Scientist: How does a small protein grip a surface where exposed hydrophobic side chains lie among charged and polar loop residues? That is the problem at this site on Escherichia coli 5-formyltetrahydrofolate cyclo-ligase.

The target sequence is: MIRQRRRALTPEQQQEMGQQAATRMMTYPPVVMAHTVAVFLSFDGELDTQPLIEQLWRAGKRVYLPVLHPFSAGNLLFLNYHPQSELVMNRLKIHEPKLDVRDVLPLSRLDVLITPLVAFDEYGQRLGMGGGFYDRTLQNWQHYKTQPVGYAHDCQLVEKLPVEEWDIPLPAVVTPSKVWEW

The starting minibinder, 71 residues long, is: MSEFDKLLKEMKKNLKKLVKKYPEKEKGFEILGAIAEDEKYDDGSVKNLKKFLKFVKYDPDLLMKIFFRRH

Computed backbone of the complex, before any changes:
């Protein structure tokens, strides 16, 4: 249902909302202060991250993309992404940079993690895509200096999501219209 | 000291041996250690680190083929 609302957006709406959200994210203080920022590549009607990636590069920030961890199933590595990077398809049909460990940024050195989500609520709970990749990354974010920030369309807001004792709410979500903080 | 911390210490020790053998890959081996350390609080972390350590100790050529674009 939420994915259906997300997919109903026109290409022009996606472009406008992507630009609005990117502008808003670039003025959000944790991102202003960040030197290293991980982002995702949008698919399936997700909020377009390309405008954000371009603005991060113009601001001189280092940008990173997720890559599947070859040994730790369900985990991600974050590799440097620049305009000349060559992307390949992984087994999940998602584009990623070709792995070279020398391009990996350890999570402990990542300032901001721009996080995809299916839905969020007014209390900072999120519903992820499945497979648990970002859930594992976020499981222990408070042990690191990394700040996660959700990045989503306004229509992905729901009234209330179930809370599990092991769930870690996001400290912030940025949408085209608003910065949500908790 | 937890089991994870003992395994991580052993892994870092063996990565230092690989640096001696392949000094041009030192930065990559240091990052491998940091990646492993970042998983400390993950479910299955001990199991994953045991697997990783086996490659560092017993099949470093395959480890390097996987993690270095130009091995």
């Amino acid at each position: 249902m939420i994915r259906q609302r997300r997919r109903a957006l026109t290409p022009e709406q996606q472009q406008e909302m992507g630009q609005q959200a990117a502008t808003r994210m670039m003025t959000y203080p944790p991102v202003v202060m960040a030197h290293t920022v991980a982002v995702f590549l949008s698919f399936d009607g997700e909020l377009d991250t390309q405008p954000l990636i371009e603005q991060l590069w113009r601001a001189g920030k280092r940008v990173y993309l997720p890559v599947l961890h070859p040994f730790s199933a369900g985990n991600l590595l974050f590799l440097n992404y620049h305009p000349q990077s060559e992307l390949v398809m992984n087994r999940l049909k998602i584009h990623e940079p070709k792995l070279d460990v020398r391009d990996v940024l350890p999570l402990s050195r990542l300032d901001v993690l721009i996080t995809p989500l299916v839905a969020f609520d007014e209390y900072g709970q999120r519903l992820g895509m499945g497979g648990g990749f970002y859930d594992r990354t976020l499981q222990n974010w408070q042990h690191y200096k990394t700040q996660p920030v959700g990045y989503a369309h306004d229509c992905q807001l729901v009234e209330k999501l179930p809370v599990e004792e092991w769930d870690i709410p996001l400290p912030a979500v940025v949408t085209p219209s608003k910065v949500w903080e908790w | 000291m937890s089991e994870f911390d003992k395994l991580l210490k052993e892994m870092k020790k063996n990565l230092k041996k690989l640096v001696k053998k392949y000094p041009e890959k030192e930065k990559g081996f240091e990052i491998l250690g940091a990646i492993a350390e970042d998983e400390k609080y993950d479910d299955g972390s001990v199991k994953n680190l045991k697997k990783f350590l086996k490659f560092v100790k017993y099949d470093p050529d395959l480890l390097m083929k996987i993690f270095f674009r130009r091995h």

Colleague: It has to cover the nonpolar groups without stranding the polar ones. All the structures here, and the effects of every replacement, are computed rather than measured. Each variant is built on the current lead and compared with it.

Scientist: Binder loop residue D42 hydrogen-bonds to target N75. What is the predicted effect of D42->M on binding?

Colleague: Negligible. Methionine rests against N75, so packing may roughly compensate for the lost hydrogen bond. The starting design remains the current lead.

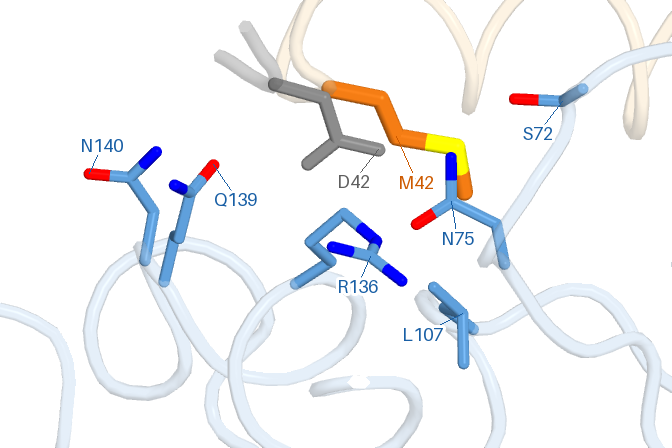
D42->M is shown with the old side chain gray, the new one orange, and target residues including S72, N75 and N140 blue. These views use one predicted model apiece and draw its polar contacts as dashes; a bond that most other predictions lack is treated as absent in the text.

Scientist: In the binder's second helix, E39 hydrogen-bonds to target H69 and S72. Does E39->M improve predicted binding?

Colleague: Yes, greatly, and this becomes the current lead. Methionine gives up both bonds and lies against target H69, while binder D42 picks up a bond to target S72. A flexible nonpolar chain probably covers the histidine ring without the cost of stripping water from a carboxylate.

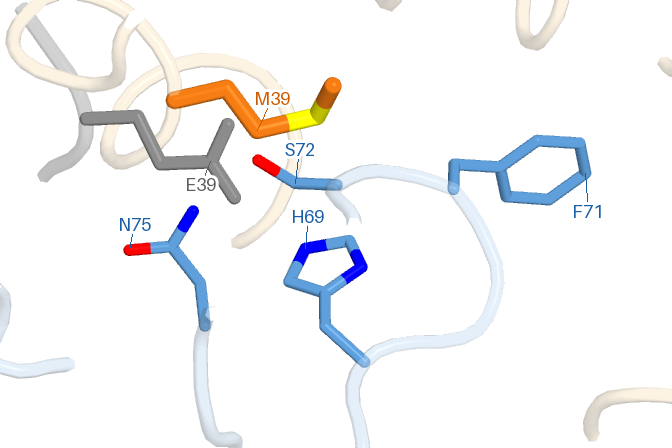
E39->M is shown with target H69, F71, S72 and N75.

Scientist: Binder R70, in the tail, contacts target D100 and forms a salt bridge with D103, but sits near the target's positive R102. Would you estimate that R70->E strengthens, weakens or preserves binding?

Colleague: Preserves it, by this estimate. Glutamate pairs with target R102 but lies near the negative D100. On this mixed patch, either charge seems to bring both attraction and repulsion. The binder keeps R70.

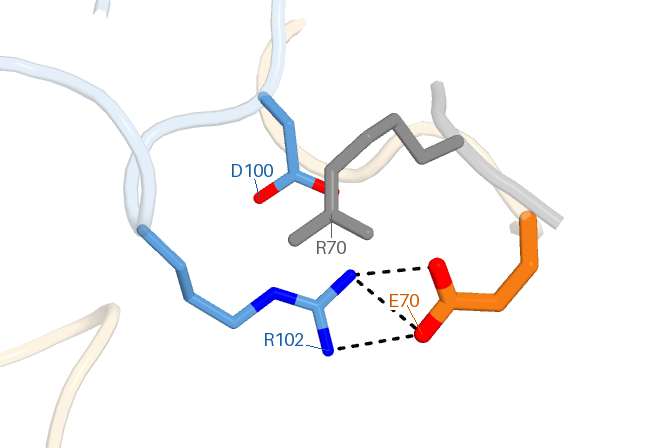
R70->E is shown with target D100 and R102, the old binder overlaid on the new pose.

Scientist: Binder D42 now hydrogen-bonds to target S72 and N140 and touches N75. What is the modelled consequence of D42->Y?

Colleague: A decline. Tyrosine leans on target S72 and N75 without those bonds. Since methionine is tolerated here in the starting design, the rigid, bulky ring may matter more than the missing charge. D42 stays.

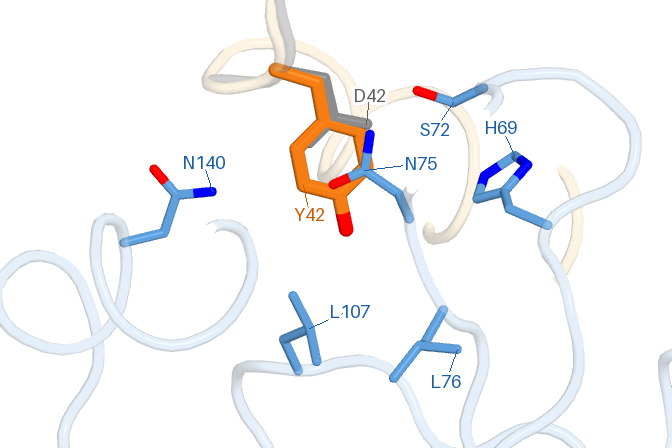
D42->Y is shown among target residues including S72, N75 and N140.

Scientist: Binder Y41, at the end of the second helix, lies against target H143 and Y144. Is Y41->Q predicted to bind better than the current lead?

Colleague: No, predicted binding declines, so Y41 is retained. Glutamine contacts target N140 instead of the two rings. The tyrosine's broad aromatic face likely suits those neighbours better than a small amide does.

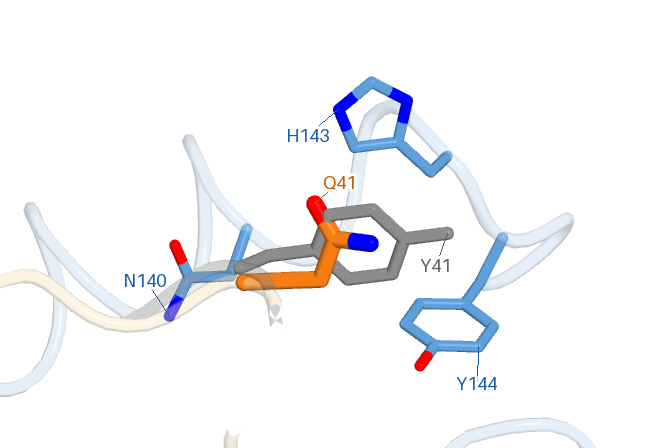
Y41->Q is shown with target N140, H143 and Y144.

Scientist: Midway along that helix, binder I35 nestles against target L77 and V104. What is your estimate for I35->W?

Colleague: It weakens predicted binding severely and is set aside. The complex has no reliable modelled arrangement, so I can't describe new contacts. Plausibly, the indole is too large for the space that isoleucine fills.

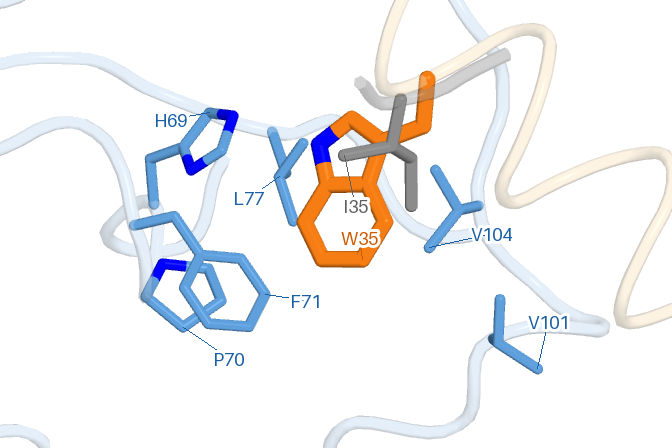
I35->W is shown with target residues including L77, V101 and V104.

Scientist: Binder F67, in the fourth helix, touches target P70, F71, L99 and V101, and shares a backbone hydrogen bond with V101. Briefly, what is predicted for F67->D?

Colleague: A steep decline. Aspartate only grazes target L99, the backbone bond disappears, and binder I31, I35 and I66 lose contacts too. A short charged group on this hydrophobic patch probably unsettles the wider interface. F67 stays.

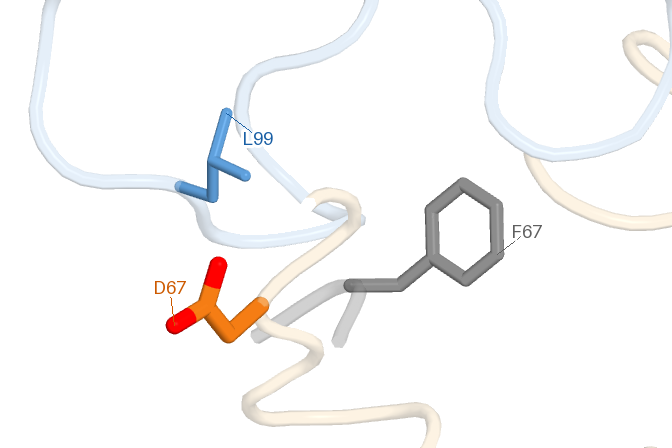
F67->D is shown with target L99, the old binder overlaid on the new pose.

Scientist: Back at binder I35, against target L77 and V104, does I35->S improve computed binding?

Colleague: No, it falls sharply, and isoleucine is kept. Serine scarcely reaches target L77, V104 and P106, and binder M39 loses its contact with target H69. Taken with tryptophan, this suggests that the position needs a nonpolar side chain of intermediate size.

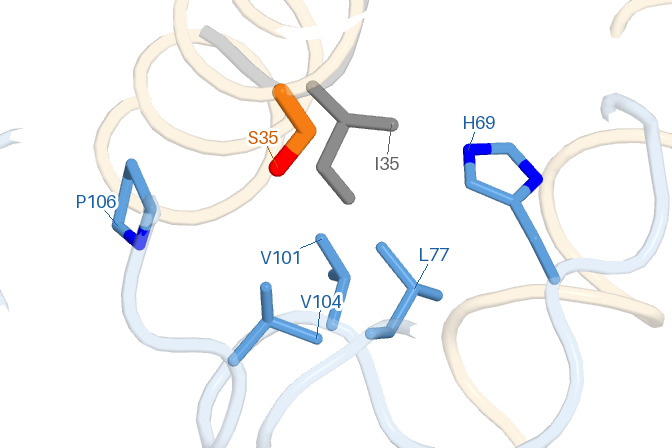
I35->S is shown with target residues including L77, V104 and P106.

Scientist: Just past the fourth helix, binder F68 covers target V101 and R102. Should F68->D strengthen, weaken or preserve binding?

Colleague: Weaken it, according to the prediction. Aspartate loses that packing and sits near target D100. Uncovering the valine and bringing two negative charges together could both contribute. The current lead keeps F68.

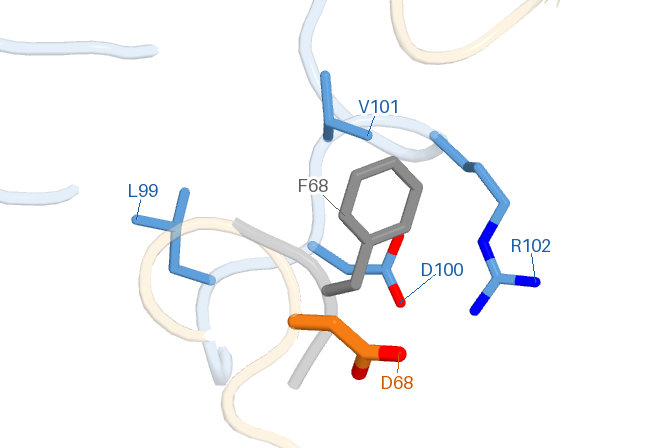
F68->D is shown with target L99, D100, V101 and R102.

Scientist: In the third helix, binder F55 meets target F71. Give me a verdict on the computed effect of F55->V.

Colleague: Improvement. V55 joins M39 in the current lead. Valine still touches target F71, while binder I66 gains contact with that ring and binder K51 loses it. The smaller side chain may let the ring settle closer to the fourth helix, though the contacts alone don't establish that.

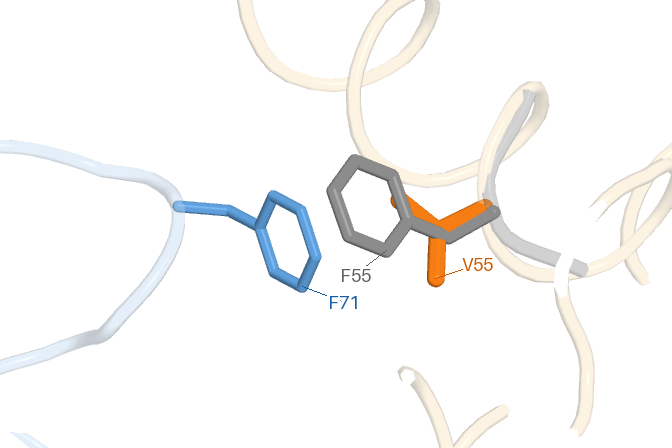
F55->V is shown with target F71.

Scientist: Binder I31, in the second helix, contacts target V101, R102 and V104. Is I31->V expected to bind better?

Colleague: No, predicted binding is on a par. Valine keeps target V101 and V104 but no longer reaches R102, which suggests that the two target valines are the important partners. I31 remains in place.

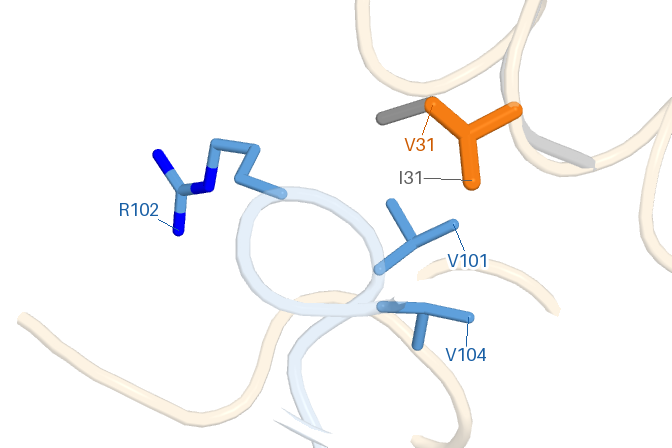
I31->V is shown with target V101, R102 and V104.

Scientist: In the current lead, binder D42 hydrogen-bonds to target S72 and touches N75. How do you estimate D42->M affects binding in this background?

Colleague: It strengthens it slightly, by this estimate, and is carried forward. Methionine lies against both H69 and N75 of the target, and binder R70 gains a salt bridge to target D100. The same replacement is neutral in the starting design, so context seems to matter. Perhaps M42 and M39 cover the target histidine together, but the backgrounds also differ at binder position 55.

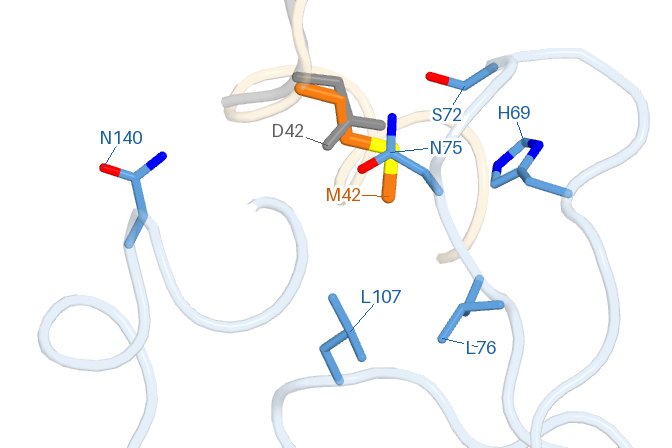
D42->M is shown with target residues including H69, S72 and N75.

Scientist: Binder L32, in the second helix, touches target V101. What change in binding is predicted for L32->M?

Colleague: Essentially none. Methionine touches the same valine, so either medium-sized hydrophobic chain appears to serve. The current lead retains L32.

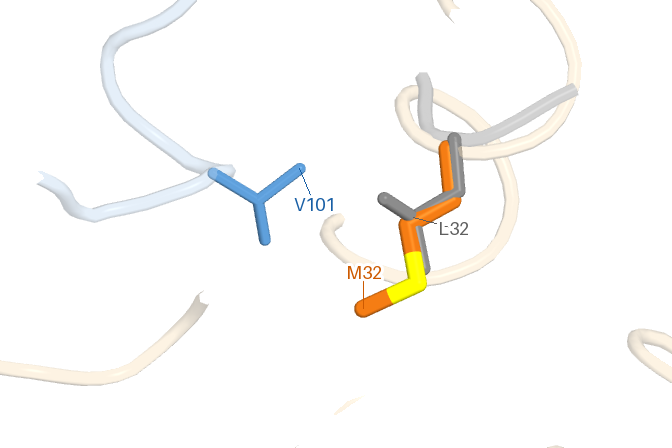
L32->M is shown with target V101.

Scientist: Binder F52, in the third helix, sits against target F71. Does F52->L improve modelled binding?

Colleague: No, it is about level, and F52 stays. Leucine maintains the contact, and binder K51 also reaches target F71. Nonpolar cover seems sufficient here, with no need for a ring.

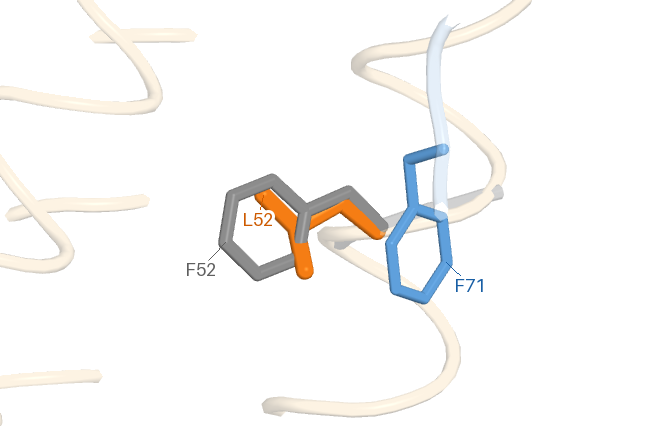
F52->L is shown with target F71.

Scientist: Binder D38, in the second helix, touches target L107 and hydrogen-bonds to its backbone and to target Y144. Would D38->W strengthen, weaken or preserve binding?

Colleague: Weaken it, as modelled, so D38 is kept. Tryptophan reaches target L77, V104, P106 and W141, but those hydrogen bonds vanish, and binder I31 and A34 lose their respective contacts with target V104 and P106. The ring probably competes with its neighbours for surface while sacrificing a well-placed polar anchor.

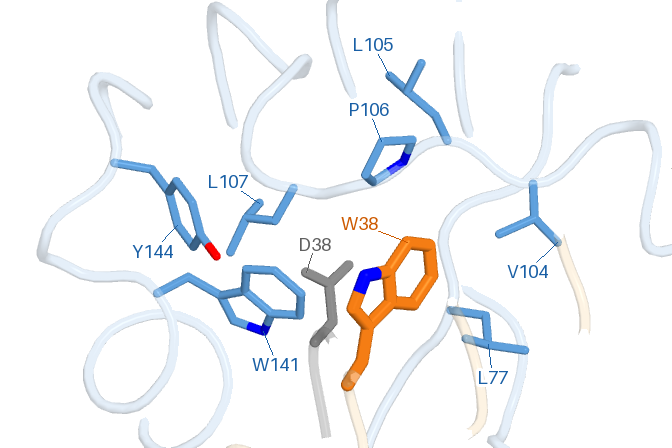
D38->W is shown with target residues including L77, V104, P106, L107, W141 and Y144.

Scientist: Binder N48, in the third helix, borders target F71. What is the prediction for N48->T?

Colleague: Decline. Threonine touches target F71 and S72, so the local contacts don't explain it. Elsewhere, binder Y41 loses packing against target N140 and Y144, and the tail's contacts rearrange, which may reflect a shift in how the binder sits. N48 stays.

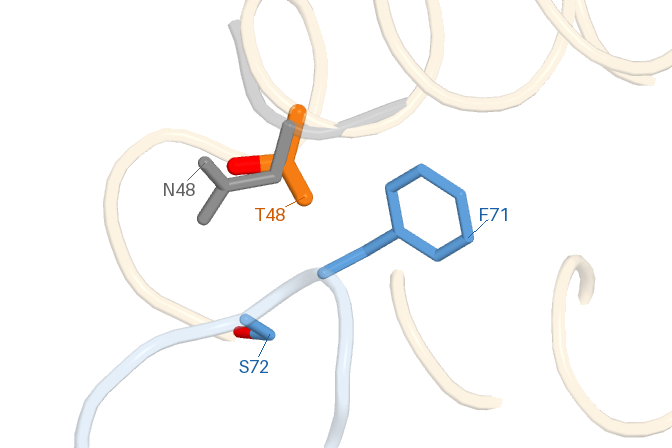
N48->T is shown with target F71 and S72.

Scientist: Which design ranks highest overall?

Colleague: The one carrying E39->M + F55->V + D42->M. Its predicted binding is far better than that of the starting design, and its interface is modelled with confidence.

Its sequence is: MSEFDKLLKEMKKNLKKLVKKYPEKEKGFEILGAIAEDMKYMDGSVKNLKKFLKVVKYDPDLLMKIFFRRH

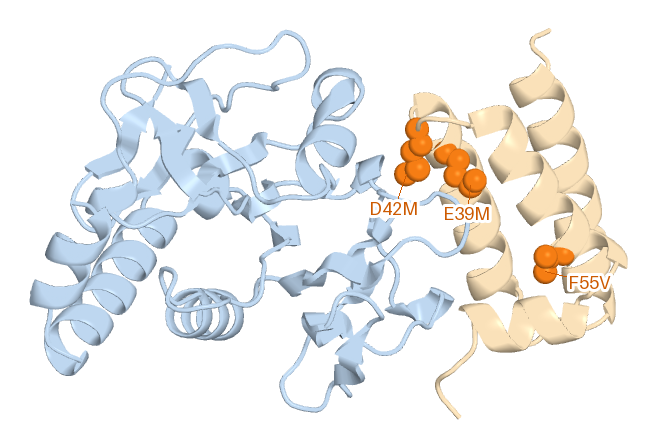
The whole final complex is shown with the target pale blue, the binder pale orange, and the changed binder side chains M39, M42 and V55 as orange spheres.

Scientist: So what does this target want from a binder?

Colleague: The predictions favor a closely fitted hydrophobic core. Binder F67 supplies a large nonpolar ring against target P70, F71, L99 and V101, and binder I35 supplies a medium aliphatic chain against target L77 and V104. Beside target H69, methionine is strongly preferred to glutamate at binder position 39, and another at 42 adds a little once M39 and V55 are present. Against target F71, binder position 55 does better with valine than with phenylalanine.

Around that core, they favor keeping the binder's aromatic Y41 and F68, its hydrogen-bonding D38, and N48. Binder positions 31, 32 and 52 accept the conservative hydrophobic replacements tried, and 70 accepts either charge. They disfavor aspartate at binder positions 67 and 68, a very large or small polar side chain at 35, and bulky rings at 38 and 42.